Client: The target is a response regulator receiver protein from an unclassified Acidocella, possibly just one domain of it.

Target sequence: MPKKNKSISKSTPLRILIAEDMASIAHLLCDVLKETGYDVVGPVATCVDAAKLVASSQLDAALLDIHLTDGTSYSLAASLVAQNLPFAFMSGDGAGYLPPEFCDRPTIGKPMSFDALLKMVEMLCASSMAGSPESKKIGI

Starting minibinder: PPPPPPPPPPYSPPYLLPIITRMIKKLQKKLKKVPGDSIARRFRQVMLEDLKEQRKKLKKKLQ

In silico complex, binder last:
Amino acid sequence: MPKKNKSISKSTPLRILIAEDMASIAHLLCDVLKETGYDVVGPVATCVDAAKLVASSQLDAALLDIHLTDGTSYSLAASLVAQNLPFAFMSGDGAGYLPPEFCDRPTIGKPMSFDALLKMVEMLCASSMAGSPESKKIGI
Amino acid sequence: PPPPPPPPPPYSPPYLLPIITRMIKKLQKKLKKVPGDSIARRFRQVMLEDLKEQRKKLKKKLQ
């Protein structure tokens, strides 16, 4: 795969995985993120293909549709939790009933606005930096 | 006298406005090509409406 790091800036484009089973929605999300300076990994329509990309790619965050072609994305989400990879679910009905193990995960409703999409991705990428989840029990 | 200030960051309002304008035009063209009432069409409409609002806000900040 070609390397896309042609910028002189200190930061390379952050890499976002998109798992979404509707191709037209997936392409729209890719276009928006690429236009605003992110690199997109995928998009993929299945948990199996998403898992392959997670294993073979350097990722900064992920956006996961709850329902993919081969089932729900909860097993994939569990693997992302184990790897400390930030992610958000995408839901068409407001994310009312996530399993208890994911009730604290950020969720974004579909259809989403441009502003909501960008703010979510910025928040996820900020949480992926080292030191972000340091010991908060000290009471700073 | 000090030199001129450094250039703005890549995502400051002057650079973001052309990006938003381009995306509005792309979405308007796609909406004309895909007739009907679908989830994907509604998604593009939500995005388009928000991009127009963001463009309006950015133009006010630059005036």

Consultant: Every structure and binding outcome here is a computed prediction, with nothing measured.

Client: Is the binder change Phe43→Met predicted to enhance affinity, reduce it, or be neutral?

Consultant: It is predicted to enhance affinity, and becomes the incumbent. On the binder's second helix, Phe43 rests against a largely nonpolar target patch formed by Ile25, Leu28, Leu29, Lys110, Pro111 and Met112. Methionine keeps these partners except Lys110. Its flexible chain may fit this pose more comfortably, though the contacts alone don't explain the gain.

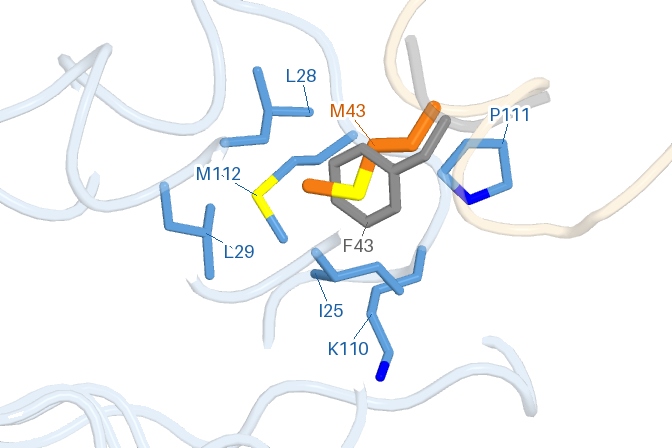
Phe43→Met beside target Ile25, Leu28, Leu29 and Lys110 to Met112, with the old side chain gray, the new one orange and target residues blue. Here and below, any dashes link polar atoms that lie close in one sampled model; some don't hold up in repeat predictions, and the text doesn't count them.

Client: With Lys26→Leu/Ile39→Val/Leu51→Glu introduced, what happens to binding?

Consultant: Predicted binding decreases sharply, and no reliable pose emerges. In the incumbent, Lys26 on the first helix forms a salt bridge with target Glu35, while Ile39 and Leu51 on the second meet target Met22 and Phe114. Losing a charge pair, trimming a nonpolar side chain and putting an acid beside an aromatic ring could each hurt.

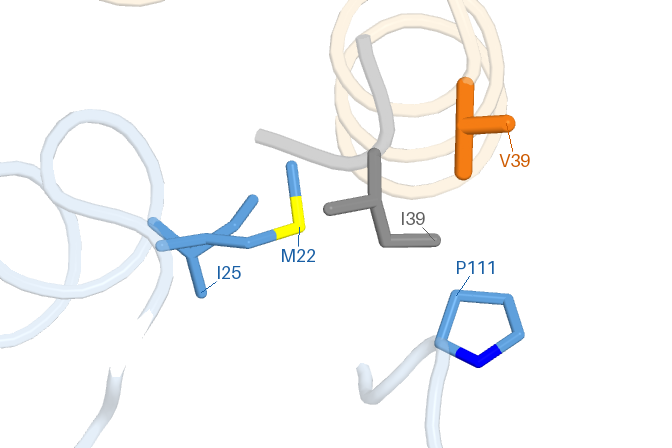
Ile39→Val with target Met22, Ile25 and Pro111.

Client: If we make Pro9→Ile, do we lose affinity?

Consultant: No, predicted affinity is kept, and the incumbent stays. Pro9, in the binder's proline-rich opening loop, only grazes target Thr36, and isoleucine finds no lasting partner. There seems to be little at stake here in this pose.

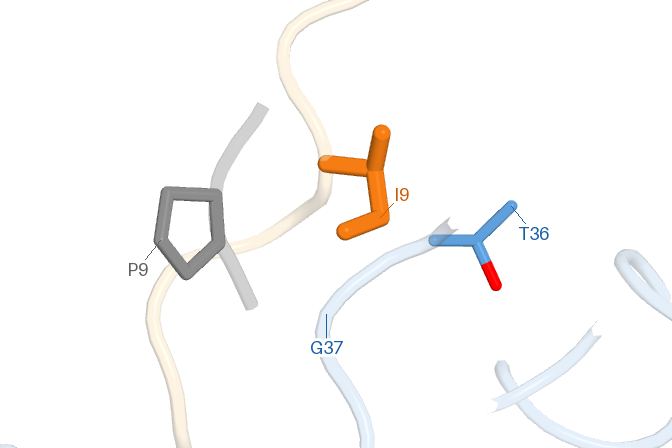
Pro9→Ile with target Thr36 and Gly37.

Client: Does Tyr11→His bind better or worse than the incumbent?

Consultant: Neither, it is predicted to be about the same. Tyr11, in the same loop, lies against target Glu122, while histidine makes no consistent contact. That suggests the Glu122 contact contributes little.

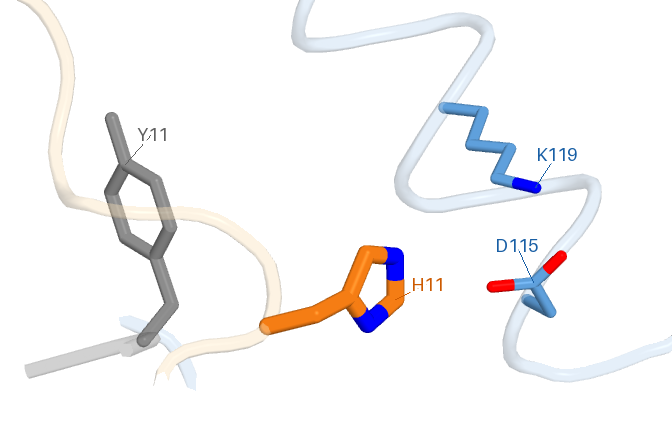
Tyr11→His near target Asp115 and Lys119, with the old binder overlaid on the new pose.

Client: How would you classify Lys26→Met/Val46→Leu/Gln54→Glu?

Consultant: As strongly affinity-reducing in the prediction, which yields no trustworthy pose. Binder Lys26 had paired with target Glu35. On the second helix, Val46 had nestled against target Pro111 and Ser113, and Gln54 against Phe114. Leucine may crowd its site, and glutamate may be repelled by target Asp115 nearby. Both trials that lose the pose remove Lys26, which makes it a suspect, but it is never changed alone.

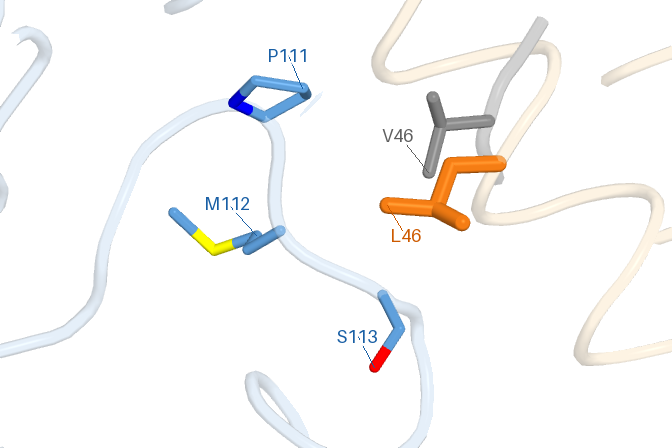
Val46→Leu with target Pro111, Met112 and Ser113.

Client: What does Tyr11→Leu do to binding?

Consultant: Predicted binding stays put, and so does the incumbent. Leucine merely brushes target Glu122, where the tyrosine ring made fuller contact. With histidine also tolerated, this loop position appears undemanding at this stage.

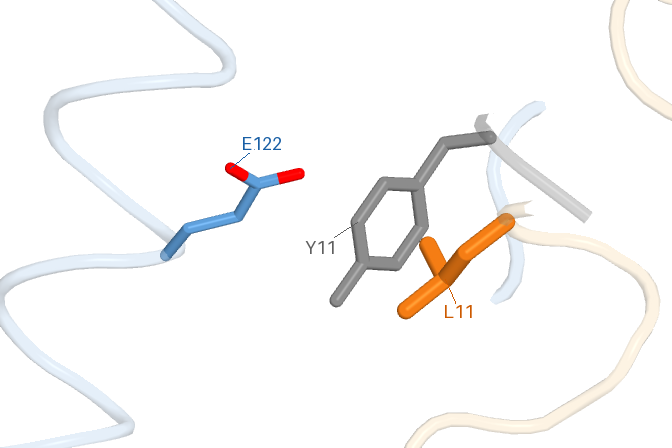
Tyr11→Leu with target Glu122.

Client: Does Leu27→Phe cost us affinity?

Consultant: No, we gain a great deal of predicted affinity, and this is the new incumbent. Leu27 on the first helix scarcely reaches target Leu28, whereas phenylalanine lies against both Leu28 and Val32. The larger ring probably covers nonpolar surface that leucine left open.

Other contacts adjust too. The binder's Pro5, Pro9 and Pro10 now meet target Ser11, Gly37 and Glu122, respectively. Binder Met43 leaves target Leu29, Met47 leaves Val32, and Arg44 loses a hydrogen bond to the Ser24 backbone.

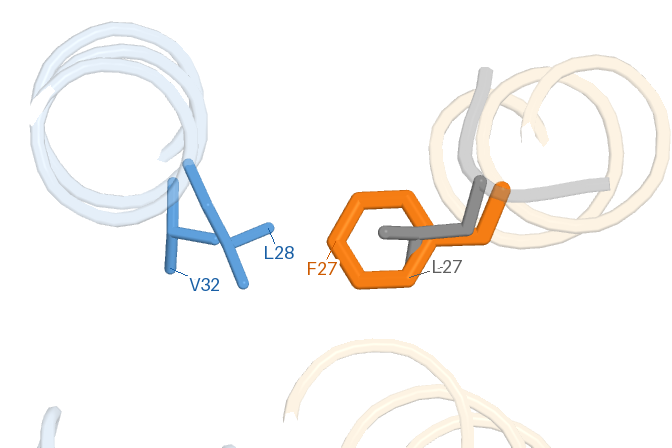
Leu27→Phe with target Leu28 and Val32.

Client: Is Pro4→Arg better or worse than the incumbent?

Consultant: Worse; predicted binding drops. Neither residue holds a contact with the target from this spot in the loop, yet binder Pro5, Pro9 and Pro10 all lose their new partners. Proline restricts the backbone, so it may help position the residues that follow it.

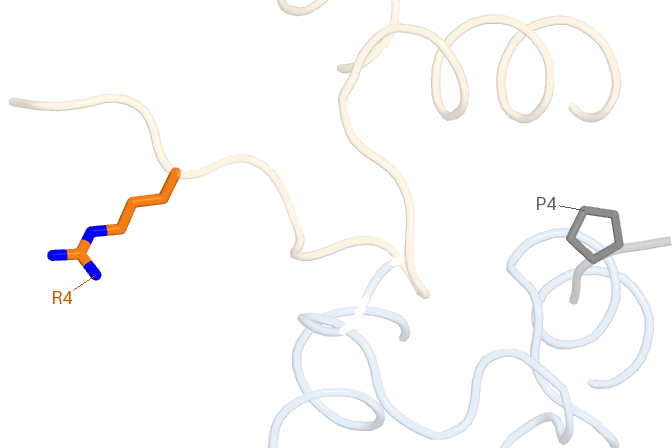
Pro4→Arg, with the old binder overlaid on the new pose and no target residue close enough to draw.

Client: Is Pro13→Asp/Thr21→Asn/Met43→Phe enhancing, reducing or neutral?

Consultant: It is predicted to reduce affinity. Binder positions 13 and 21, in the first helix, have no stable target contact before or after. Phe43 keeps methionine's partners and adds target Leu29. Elsewhere, binder Tyr11 moves from target Thr36 and Gly37 to Leu118, and target Phe114 exchanges binder Ile20 for Met47. The first helix may have shifted, but no single change can be blamed.

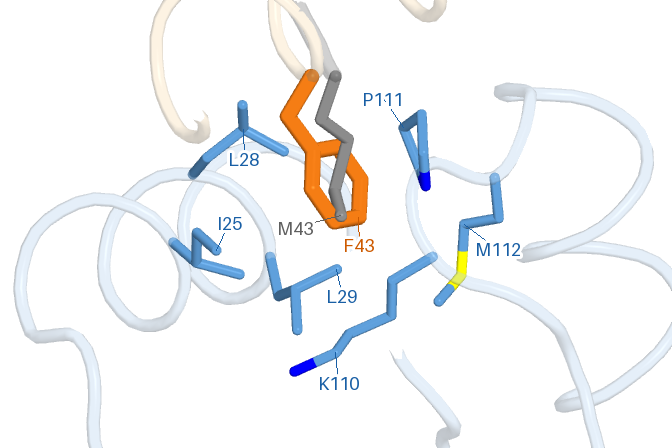
Met43→Phe with target Ile25, Leu28, Leu29, Lys110, Pro111 and Met112.

Client: Suppose we introduce Ile20→Val. What happens to binding?

Consultant: It is expected to hold level, so the incumbent remains. From the first helix, both side chains reach target Phe114. Valine is a carbon smaller but still branched and nonpolar, which is apparently enough.

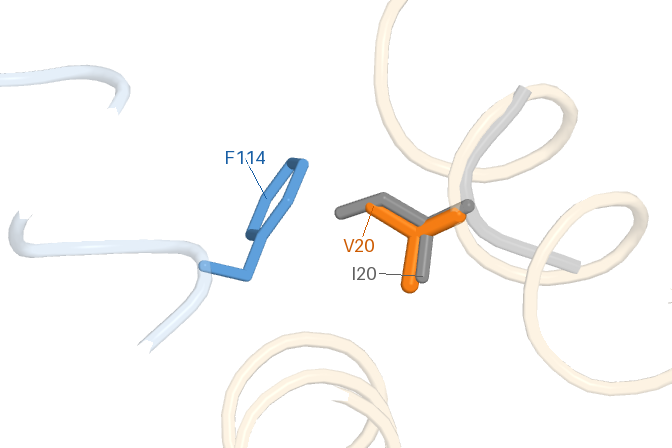
Ile20→Val with target Phe114.

Client: Do we lose affinity with Ile19→Val?

Consultant: Yes, predicted affinity falls steeply. Both residues sit against target Glu35 from the first helix, so the local contact doesn't explain it. Farther off, binder Pro5 loses target Ser11, and Pro9 loses Gly37 and Tyr38. Isoleucine's extra carbon may help support the arrangement of loop and helix.

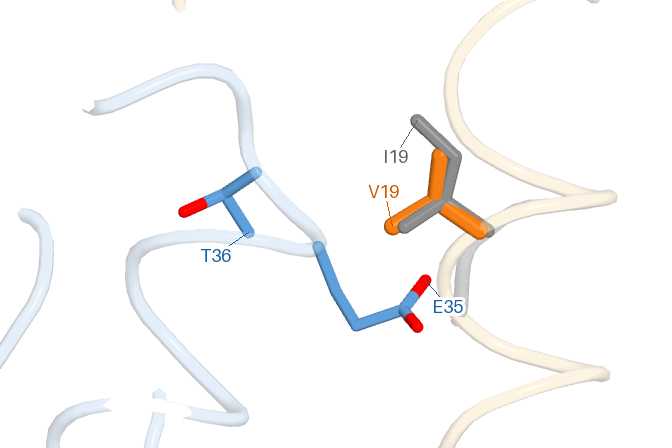
Ile19→Val with target Glu35 and Thr36.

Client: How does Val46→Thr/Asp50→Ser/Gln54→Lys compare with the incumbent?

Consultant: Better; predicted binding improves, and all three changes carry forward. They run along one face of the second helix. Thr46 keeps valine's contact with target Pro111 and swaps Ser113 for Met112. Ser50 retains aspartate's contact with target Ser113 and its hydrogen bond to the Phe114 backbone, but gives up nonpolar contact with Phe114 and the bond to the Asp115 backbone. Where Gln54 simply touched target Asp115, lysine forms a salt bridge and also reaches Phe114.

Removing an acid and adding a base near Asp115 plausibly suits its negative charge, though no change is isolated. Meanwhile, binder Lys26 switches its salt bridge from target Glu35 to Asp31, Phe27 also reaches Asp31, Tyr11 gains a hydrogen bond to the Gly37 backbone, and Ala40 eases away from Ser24.

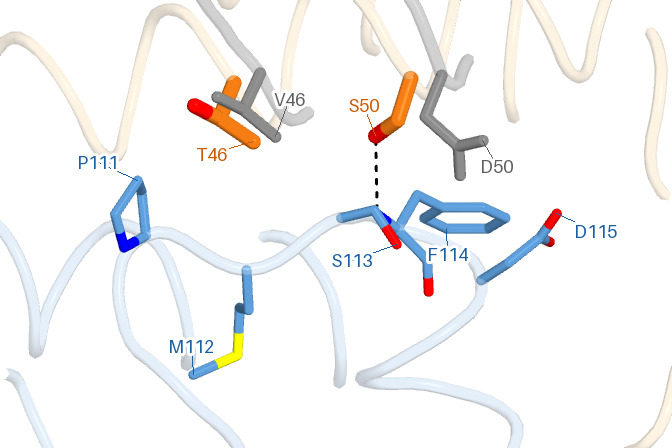
Asp50→Ser and Val46→Thr with target Pro111, Met112, Ser113, Phe114 and Asp115.

Client: Which class does Pro9→Trp/Ile39→Leu/Met47→Gln fall into?

Consultant: Affinity-reducing, by a wide predicted margin. Trp9 leaves proline's target partners, Gly37 and Tyr38, for Thr36 and Leu118, and binder Tyr11 loses its hold on Thr36 and Gly37. Leu39 trades target Met22 for Ile25 and Lys110. Met47, in the middle of the second helix, spans target Leu28, Val32, Ser113 and Phe114. Glutamine keeps Leu28 and Phe114 and hydrogen-bonds to the backbone of Met112 and Ser113, but loses Val32. A polar amide may be costly in such greasy surroundings, though the displaced loop could matter as much.

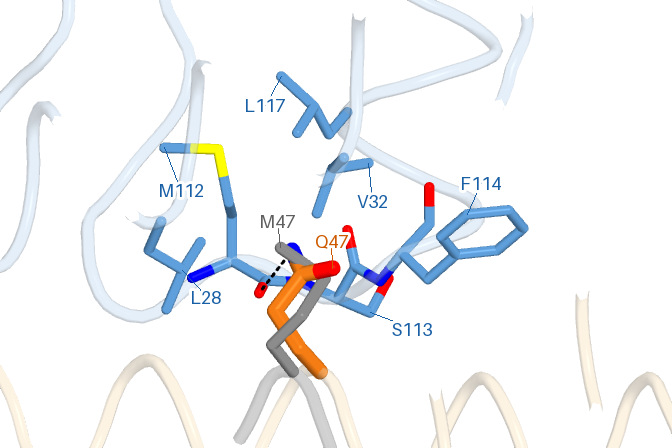
Met47→Gln with target Leu28, Val32, Met112, Ser113, Phe114 and Leu117.

Client: What happens to binding with Leu16→Pro/Phe27→Tyr/Ala40→Val?

Consultant: Predicted binding decreases greatly. Binder Leu16 skims target Thr36, and proline loses even that. Tyr27 keeps target Leu28 and Val32 and turns the Asp31 contact into a hydrogen bond. Val40 presses on target Ser24 and Ile25, which alanine hardly touched. Binder Pro9 loses target Gly37 and Tyr38, and Tyr11 loses Thr36, while Tyr15 moves onto Thr36, Phe114 and Leu118. Proline may distort the first helix, but the other changes cannot be cleared.

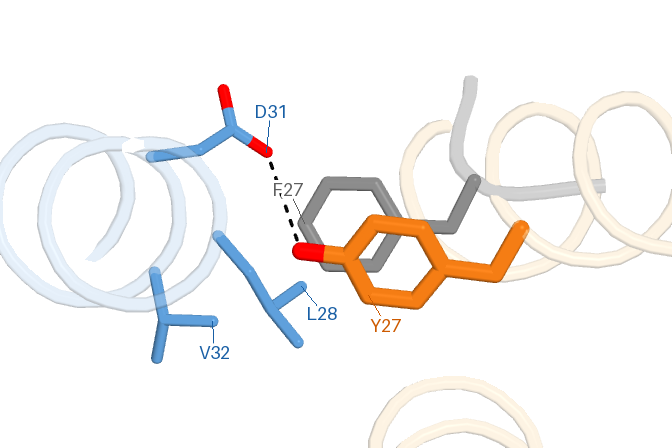
Phe27→Tyr with target Leu28, Asp31 and Val32.

Client: If we make Pro4→Arg in the current incumbent, do we lose affinity?

Consultant: Yes, predicted affinity falls. Position 4 still has no lasting partner with either side chain. This time binder Pro9 loses target Tyr38, and Tyr11 comes away from Gly37, hydrogen bond included. That supports an indirect role for proline in shaping the loop.

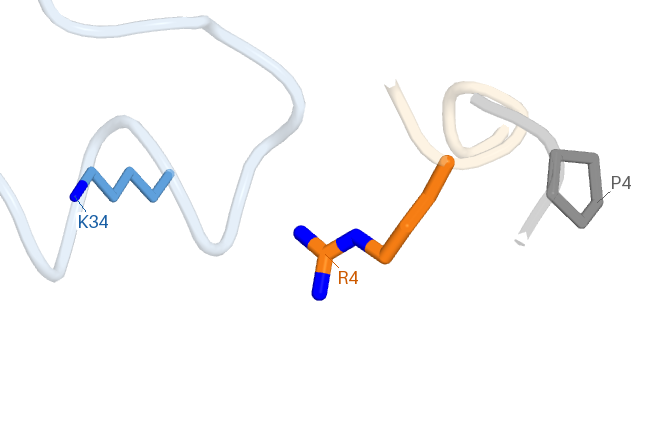
Pro4→Arg with target Lys34.

Client: Would Pro9→Ser/Ile39→Lys/Met43→Phe bind better or worse?

Consultant: Worse, according to the prediction. Ser9 gives up proline's contacts with target Gly37 and Tyr38. Lys39 still meets target Met22, but brings a charge to that nonpolar partner. Phe43 adds target Leu29, while binder Tyr11 loses close contact with Gly37 and Thr46 loses Met112. A looser loop and the new charge are both plausible causes.

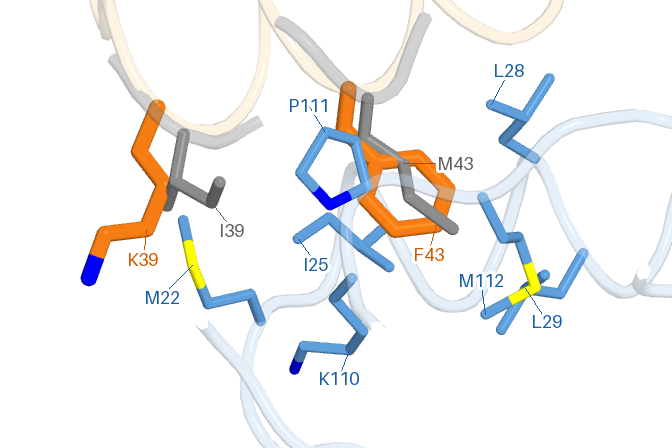
Met43→Phe and Ile39→Lys with target Met22, Ile25, Leu28, Leu29 and Lys110 to Met112.

Client: How would you classify Met43→Phe by itself?

Consultant: Neutral in predicted affinity, so Met43 stays. The ring again adds target Leu29, and binder Thr46 again loses target Met112, perhaps an even trade. Methionine's early advantage therefore seems to depend on the surrounding design. It also points to the changes at binder positions 9 and 39 as the likelier trouble in the previous trial.

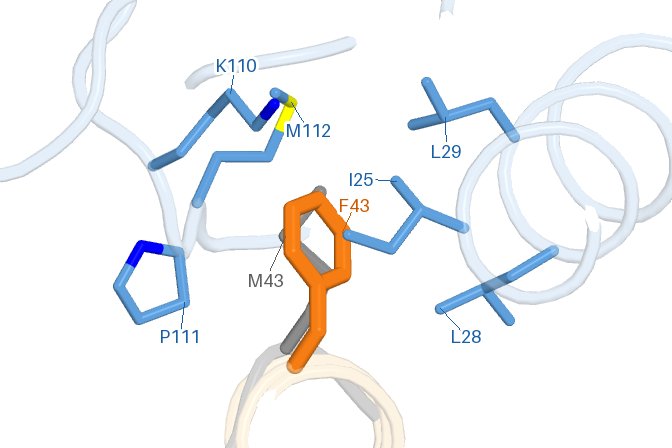
Met43→Phe alone, with target Ile25, Leu28, Leu29, Lys110, Pro111 and Met112.

Client: And with Ile19→Val in this incumbent, what happens to binding?

Consultant: Predicted binding decreases, though less severely than before. Valine still touches target Glu35, but binder Tyr11 loses close contact with target Gly37, Arg44 loses a hydrogen bond to Ser24, and Lys54 fits less snugly against Asp115. These scattered losses suggest that Ile19 helps set the overall pose.

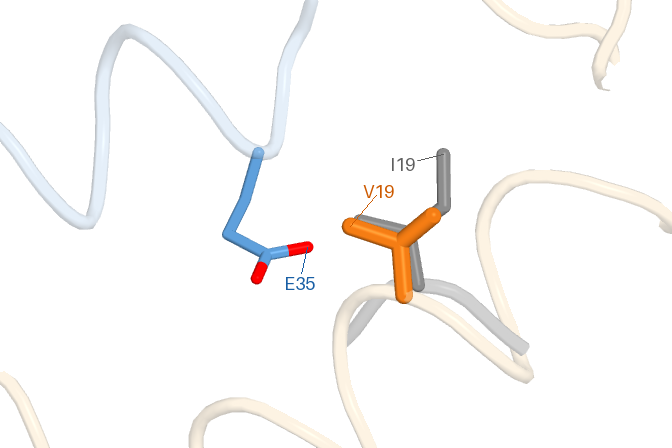
Ile19→Val with target Glu35.

Client: Which design comes out best overall?

Consultant: The one carrying Leu27→Phe/Phe43→Met/Val46→Thr/Asp50→Ser/Gln54→Lys. It is predicted to bind far better than the starting design, with a confidently modelled interface.

Final sequence: PPPPPPPPPPYSPPYLLPIITRMIKKFQKKLKKVPGDSIARRMRQTMLESLKEKRKKLKKKLQ

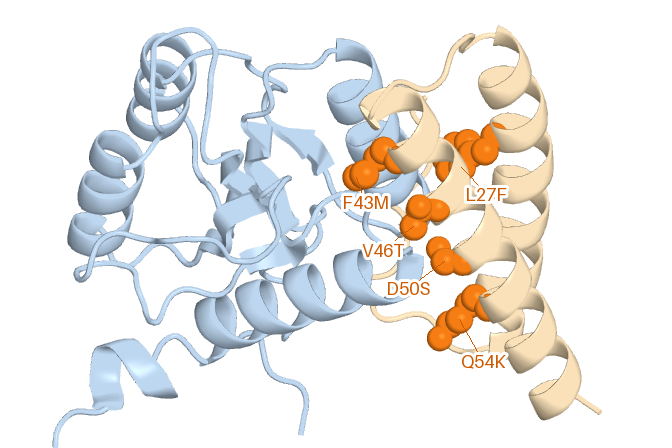
The whole final complex, with the target pale blue, the binder pale orange and side chains that differ from the start as orange spheres.

Client: So what does this target want from a binder?

Consultant: The predictions favor a nonpolar center, presented by both helices, over target Ile25, Leu28, Val32, Pro111, Met112 and Phe114. The clearest gain comes from an aromatic ring at binder position 27. Position 43 takes methionine or, in the final setting, phenylalanine, and position 20 takes isoleucine or valine. Binder Met23, Ile39, Met47 and Leu51 complete this surface, though none is tested alone.

Around that center, the favored design meets target acids with positive side chains: binder Arg22 pairs with target Glu35, Lys26 and Lys30 with Asp31, and Lys54 with Asp115. Small polar residues at binder positions 46 and 50 suit the target's Pro111 to Phe114 stretch, at least alongside Lys54. Binder Arg44 hydrogen-bonds to target Ser24, while Pro9 and Tyr11 hold the loop against target Thr36 to Tyr38.

The predictions argue against shortening binder Ile19 or replacing Pro4 with arginine, since both appear to support contacts elsewhere. On weaker evidence from combined changes, they also disfavor removing the charge at 26, putting acids at 51 or 54, placing polar residues at 39 or 47, and introducing proline at 16.